Engineer: One phenylalanine on the target touches both of the first two helices of our 80-residue minibinder. The target is a MobA/VirD2-like nuclease domain-containing protein from Actinomycetes.

Target sequence: MIPNIVDGGDTAGLMRYLVGPGGAGEHEDPHLVAGDGVLLDFFPDRFELNVDVATQIASMLDRYMNVMRVHPTGRIRNFSAKTGKTEVIGRGRNHVWHCTLCLSPTESFLEDETWQLIATDFMDEMGFTEASGKAPCRWVAVRHGASKNGGDHIHIAANIVRGDGTKWSPWRDQVIAHRVCNSLEHKYGLEVLESREGAPVRGRR

Starting binder: MLSESFLLASLVNAIRKRNEEAALFALEALLAANGQDFDRIRDDSPARAIYREAAEGLDDEDRRKNEEIMAKVRELIRSQ

The two are predicted to dock like this:
């Protein structure tokens, strides 16, 4: 399971993107699979994840930032067409953290309930929730229906401003995310990526 | 904008779950659809009172009162 992390300052834009058709029409059947307790308890048992819902989610993700008047700024990480990889592409508002968790194309697609457990454990281990002993952040996980290309995956969106106005730290977040993904591969019986069995805690392959 | 019926279902669900913050979001969205600013609602406001009652696990009588208040909110929305 491979984490890909990007960030930015447009929570509403990200949420509209995740519920829309996507750049190549790859966003089929967008639905909420996980989130923090406030977002989960806001929504009724059944609903369509449309633009109006996406706008509401973005407002809830940004609530602590706006109420506490804490506006994170710094480096923006995203895909660079110039280098073909995720890099620092600029500077500005960077309060929304976007992580994609992708399975290998050879793995069977998971059930929504399994993705809910994985996303929750991942966010607990990444330190976004009360499990960290710190005030929680707002976050959601969006899944798309079966796409014609690529492996099974989810999109996680979080605002890095905590409920007490402190900030979640992105320091070494990619390294930590890879370590957490390795642990989750073992816990959920996913394909274990050999390149991570020698992770920085135990050395490298 | 989310529909009134969606937001009322959200409010009832948040009340049933005893989630004050989720209930306040739902009520805020209902008030915003009527041009009211929820961020200026005081802690002693009817919105905060509805949430507080729901968060304490309302019995059947208090549940009926909550439905009456929601009916008044719907009437206010319709009158605008």

Analyst: That is the target's F42, on a helix it shares with V38 and D41. All structures and binding effects here are computed estimates that would need confirming by experiment. Each variant mutates the template, our best binder so far, and is compared with it.

Engineer: The binder's M1 hydrogen-bonds through its backbone to target D52, and loop residue N19 hydrogen-bonds to target D41 and the G37 backbone. Does M1Y/N19R damage the interface?

Analyst: Yes, predicted binding suffers badly, and no reliable pose emerges. Arginine might seem suited to D41, but it may be too long to replace asparagine's close hydrogen bonds. M1Y could also be responsible.

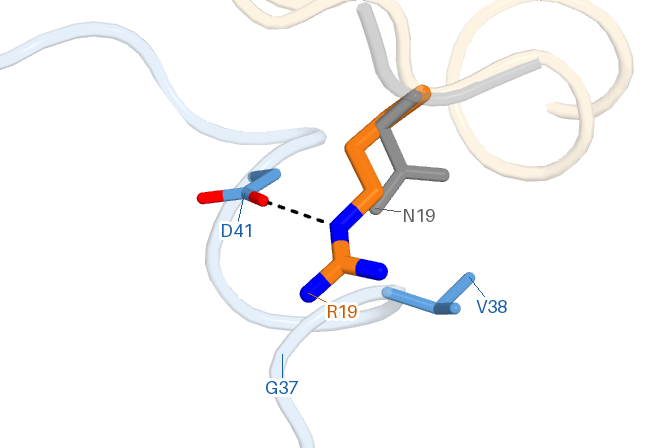
N19R beside target G37, V38 and D41, with the old side chain gray, the new one orange and target residues blue. These views use one predicted model apiece and draw its polar contacts as dashes; some don't hold up in repeat predictions, and the text doesn't count them.

Engineer: What happens with N19Q/A26K? N19 has those hydrogen bonds, and A26, in helix 2, rests on target F42.

Analyst: Predicted binding gets much weaker, with no trustworthy pose. Glutamine may overreach asparagine's partners, and lysine may crowd the aromatic ring.

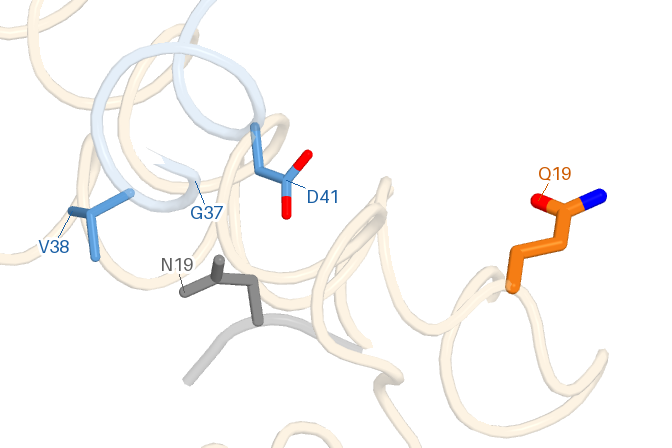
N19Q near target G37, V38 and D41, with the variant laid onto the template's pose.

Engineer: F25, in helix 2, lies against target V38, F42, M60 and R63, while the binder's loop residue R40 has no stable contact. Is the interaction reinforced by F25E/R40G?

Analyst: Yes, it is predicted to be, and this becomes the template. E25 still touches target F42, M60 and R63, and forms salt bridges with R63 and R138. G40 stays off the target, and the binder's A22 trades target F42 for V38. Pairing an acid with those arginines plausibly explains the gain, though R40G may contribute.

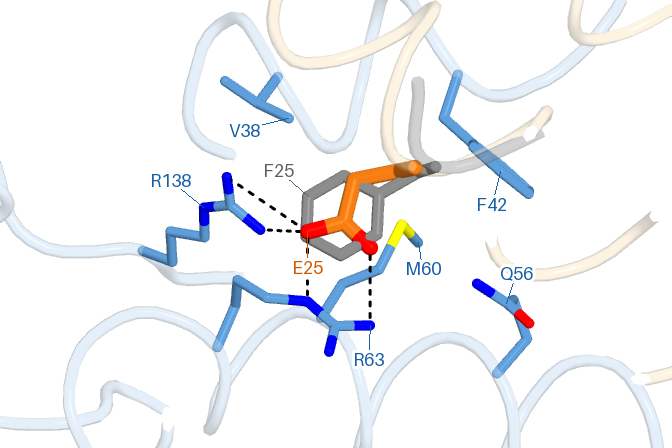
F25E among target V38, F42, M60, R63 and R138.

Engineer: N13, in helix 1, hydrogen-bonds to the backbone of target D41 and F43. The binder's own R63, in helix 4, is off the interface. Does N13H/R63E improve binding?

Analyst: Yes, in the prediction, so both carry forward. H13 keeps the bond to F43 and packs against target D41, F43 and P44, although the binder's K17 loses its salt bridge to D41. E63 makes no lasting contact. Histidine may help by offering a flat packing surface while still hydrogen-bonding, but its effect isn't isolated.

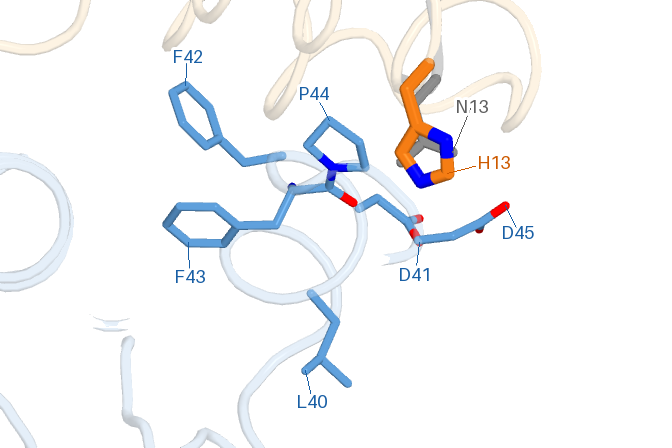
N13H beside target D41, F42, F43 and P44.

Engineer: M1 bonds to target D52, and L2 nestles against target D52, V53 and Q56. Does M1K/L2K compromise binding relative to the template?

Analyst: Yes, severely, by prediction, leaving no dependable pose. Lysines near D52 sound attractive, but losing leucine's nonpolar contact with V53 may cost more than the charges offer.

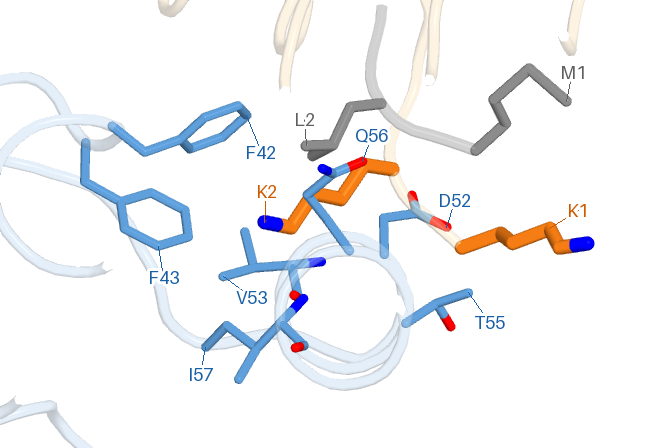
M1K/L2K near target D52, V53 and Q56, with the variant laid onto the template's pose.

Engineer: Would L2V/F6P/A26R harm the interface? L2 sits by target V53, F6 in helix 1 packs against target F43, P44 and F47, and A26 meets target F42.

Analyst: Yes, binding likely suffers greatly, and the model finds no convincing pose. Proline removes an aromatic ring and can disrupt the helix, valine has less reach, and arginine is bulky. Any of these could be the cause.

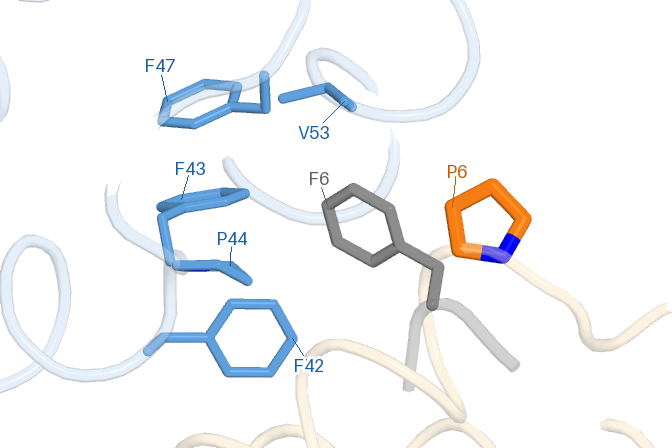
F6P near target F43, P44 and F47, with the variant laid onto the template's pose.

Engineer: E25 pairs with target R63 and R138, and A26 adjoins target F42. What if we go with E25D/A26Y?

Analyst: Expected binding drops sharply, with the placement uncertain. Aspartate keeps the charge but may fall short of the arginines. Every larger residue tried at 26 accompanies a steep loss, suggesting little room there, though always alongside other mutations.

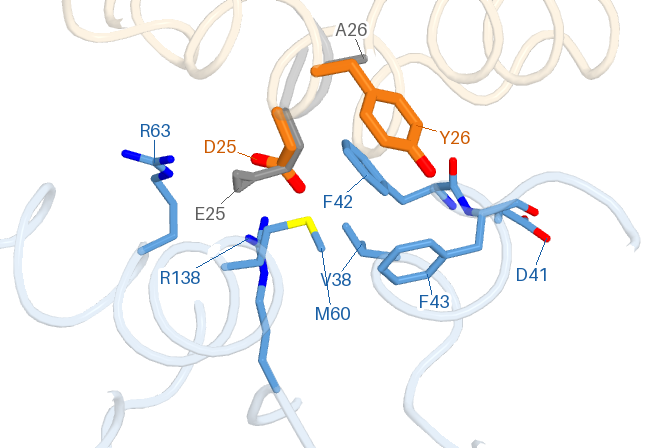
E25D/A26Y near target F42, R63 and R138, with the variant laid onto the template's pose.

Engineer: In helix 2, E21 touches target V38, hydrogen-bonds to Y64 and pairs with R138. E25 pairs with both target arginines, and E28 with R63. Is E21Y/E25F/E28R likely to strengthen the interaction?

Analyst: No, it is likely undermined. Y21 keeps only V38, F25 regains its original packing without salt bridges, and R28 puts a positive charge near target R63. The binder's L2 and F6 gain some packing, apparently too little to offset stripping the acids from a basic patch.

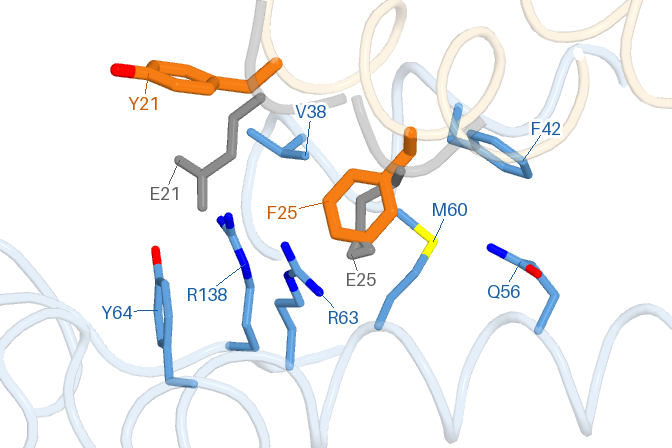
E21Y/E25F beside target V38, R63, Y64 and R138.

Engineer: F6 covers target F43, P44 and F47, K17 leans on target D41, and E25 engages the arginines. Does F6Y/K17E/E25I help?

Analyst: No, predicted binding is far worse. The pose shifts, none of the new residues holds a contact, and the binder's H13 and E21 lose their hydrogen bonds to target F43 and Y64. Repulsion between E17 and D41, the lost salt bridges or tyrosine's added hydroxyl could each contribute.

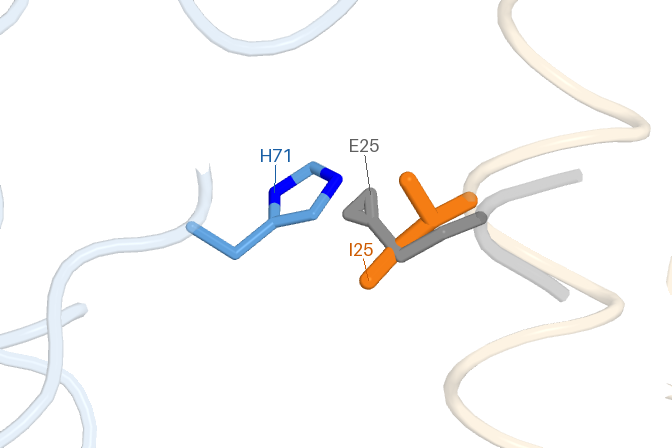
E25I with target H71, showing the old binder laid onto the new pose.

Engineer: The binder's R42 in a loop, A55 in helix 3 and M70 in helix 4 have no steady hold on the target. Does R42F/A55L/M70K compromise binding?

Analyst: No, it's a predicted improvement and becomes the template. The binder's new F42 packs against target R63 and V67, and its E28 now packs against R63 too. L55 and K70 remain off the interface. The ring plausibly extends the nonpolar contact area while removing a positive charge near the basic patch, but the credit may be shared.

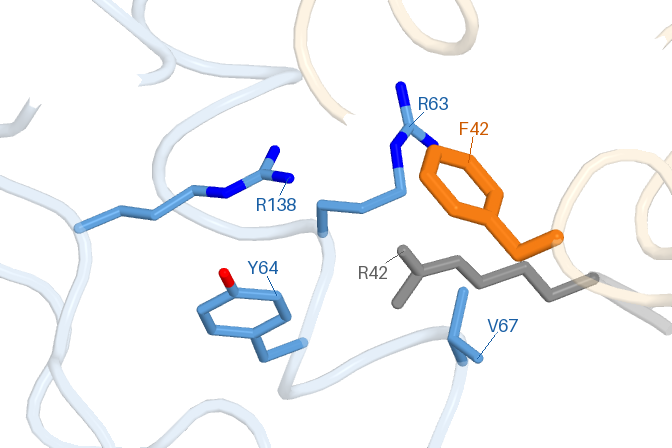
R42F beside target R63, Y64 and V67.

Engineer: A9, in helix 1, only grazes target P44, while E21 contacts target V38, Y64 and R138. Can you tell me whether A9I/E21M damages the interface?

Analyst: Binding likely holds, and the template stays. I9 packs against P44, while M21 retains only V38. Either the new packing offsets the lost polar contacts, or neither matters much.

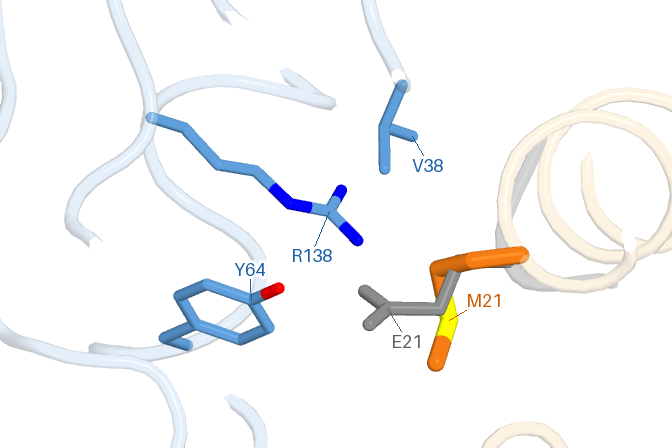
E21M beside target V38, Y64 and R138.

Engineer: What happens with L8M/D59S? Neither L8 in helix 1 nor D59 in a binder loop keeps contact with the target.

Analyst: Computed binding gets weaker. The new residues don't engage the target either, and the binder's E28 stops packing against target R63. The contacts don't reveal why.

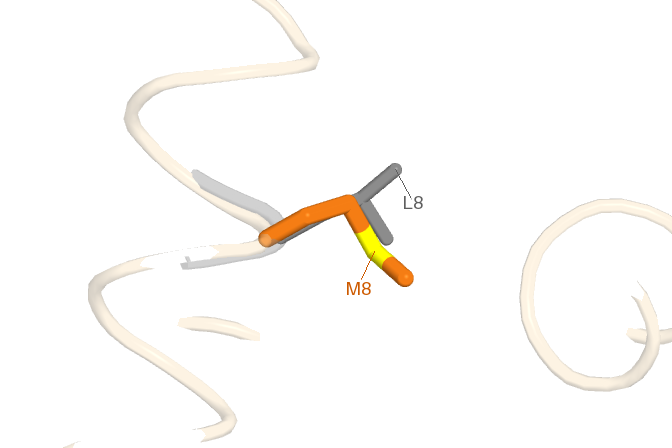
L8M, with no target residue close enough to draw.

Engineer: N34, in helix 2, is off the interface like D59. Would N34H/D59S reinforce the interaction?

Analyst: No, it is likely weakened. Neither replacement reaches the target, yet the binder's E28 and F42 both lose hold of target R63. D59S appears in both of these weaker variants, so the aspartate may support the binder's shape.

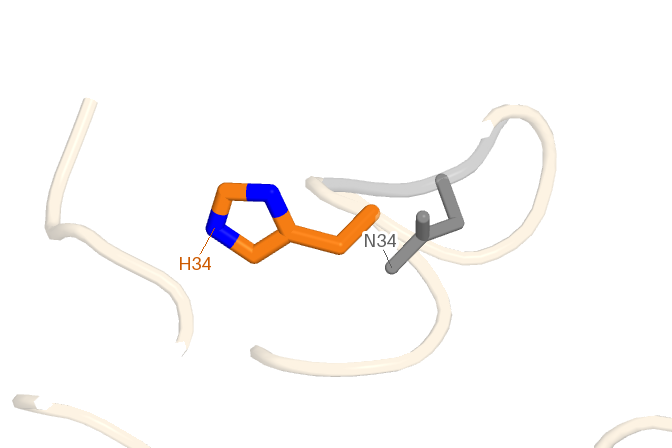
N34H, with no target residue near enough to show.

Engineer: K17 touches target D41, A22 in helix 2 fits against target V38 and D41, and E28 pairs with target R63. Does K17A/A22T/E28D improve binding?

Analyst: No, the prediction is much worse. A17 loses contact, and D28 hardly reaches R63. T22 hydrogen-bonds to the V38 backbone and touches target D41 and F42. Despite some new packing elsewhere, the binder's F6 loses target P44 and F47, and H13 loses its hydrogen bond. Threonine's bulk and the shortened neighbours may together unsettle the fit.

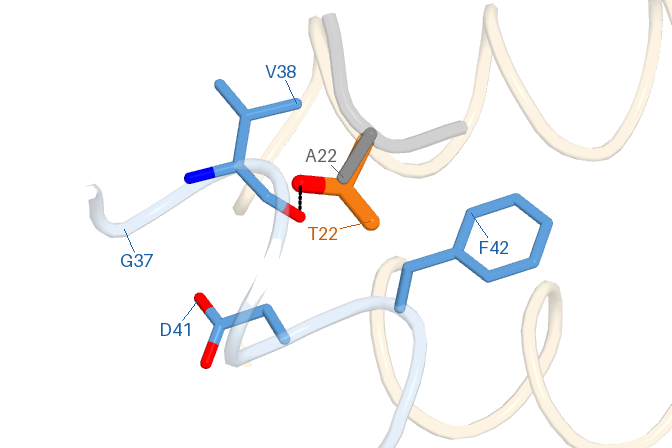
A22T beside target V38, D41 and F42.

Engineer: The binder's N34 and loop residue S45 make no persistent target contact. Does N34H/S45E set binding back?

Analyst: No, it matches the template in the prediction and isn't adopted. Both positions stay off the interface. N34H seems tolerated here, which adds to the suspicion that D59S caused the earlier loss.

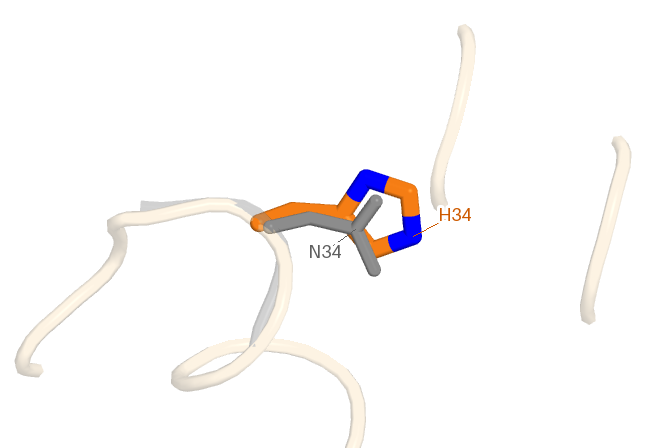
N34H, with no target residue within drawing range.

Engineer: The binder's D44, in a loop, and I69, in helix 4, also lack stable target contacts. Does D44S/I69L hurt the interface?

Analyst: Yes, binding likely suffers. Neither new residue engages the target, so contacts don't explain it. An effect on the binder's own fold is possible.

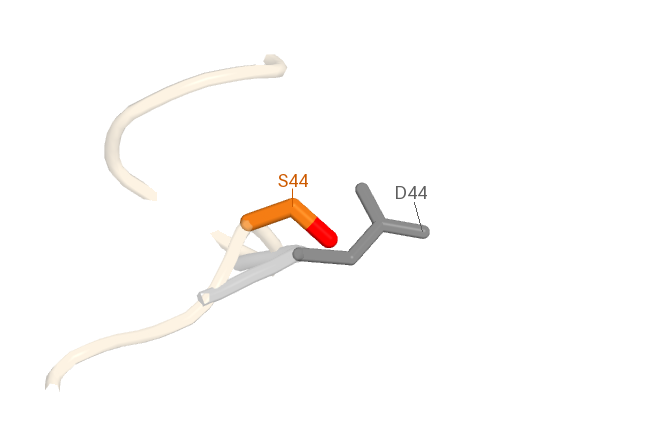
D44S, with no target residue close enough to appear.

Engineer: Which design comes out best overall?

Analyst: The one combining F25E/R40G, N13H/R63E and R42F/A55L/M70K. It is predicted to bind far better than the start, with a confidently modelled interface.

Final binder: MLSESFLLASLVHAIRKRNEEAALEALEALLAANGQDFDGIFDDSPARAIYREALEGLDDEDERKNEEIKAKVRELIRSQ

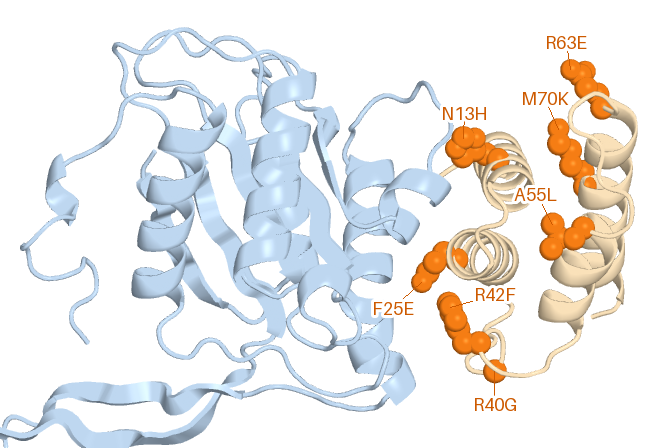
The whole final complex, with the target pale blue, the binder pale orange and side chains that differ from the start as orange spheres.

Engineer: So what does this target want from a binder?

Analyst: The predictions favor nonpolar packing combined with well-placed acids, though no mutation is tested alone. For packing, they favor the binder's L2 against target V53, F6 against target F43, P44 and F47, and a phenylalanine at binder position 42 against target R63 and V67. Small alanines at 22 and 26 suit the close approach to target V38, D41 and F42.

For polar contacts, they favor the binder's S10, H13 and N19 hydrogen-bonding to the target backbone, with N19 and K17 also meeting target D41. Glutamates at 25 and 28 complement the basic patch of target R63 and R138, while 21 seems more flexible.

They argue against lysines at the binder's N-terminus, proline in helix 1, longer residues at 19, bulk at 26, shortened acids at 25 or 28, and positive charge facing target R63. Even residues off the interface, such as the binder's D59, may be worth preserving.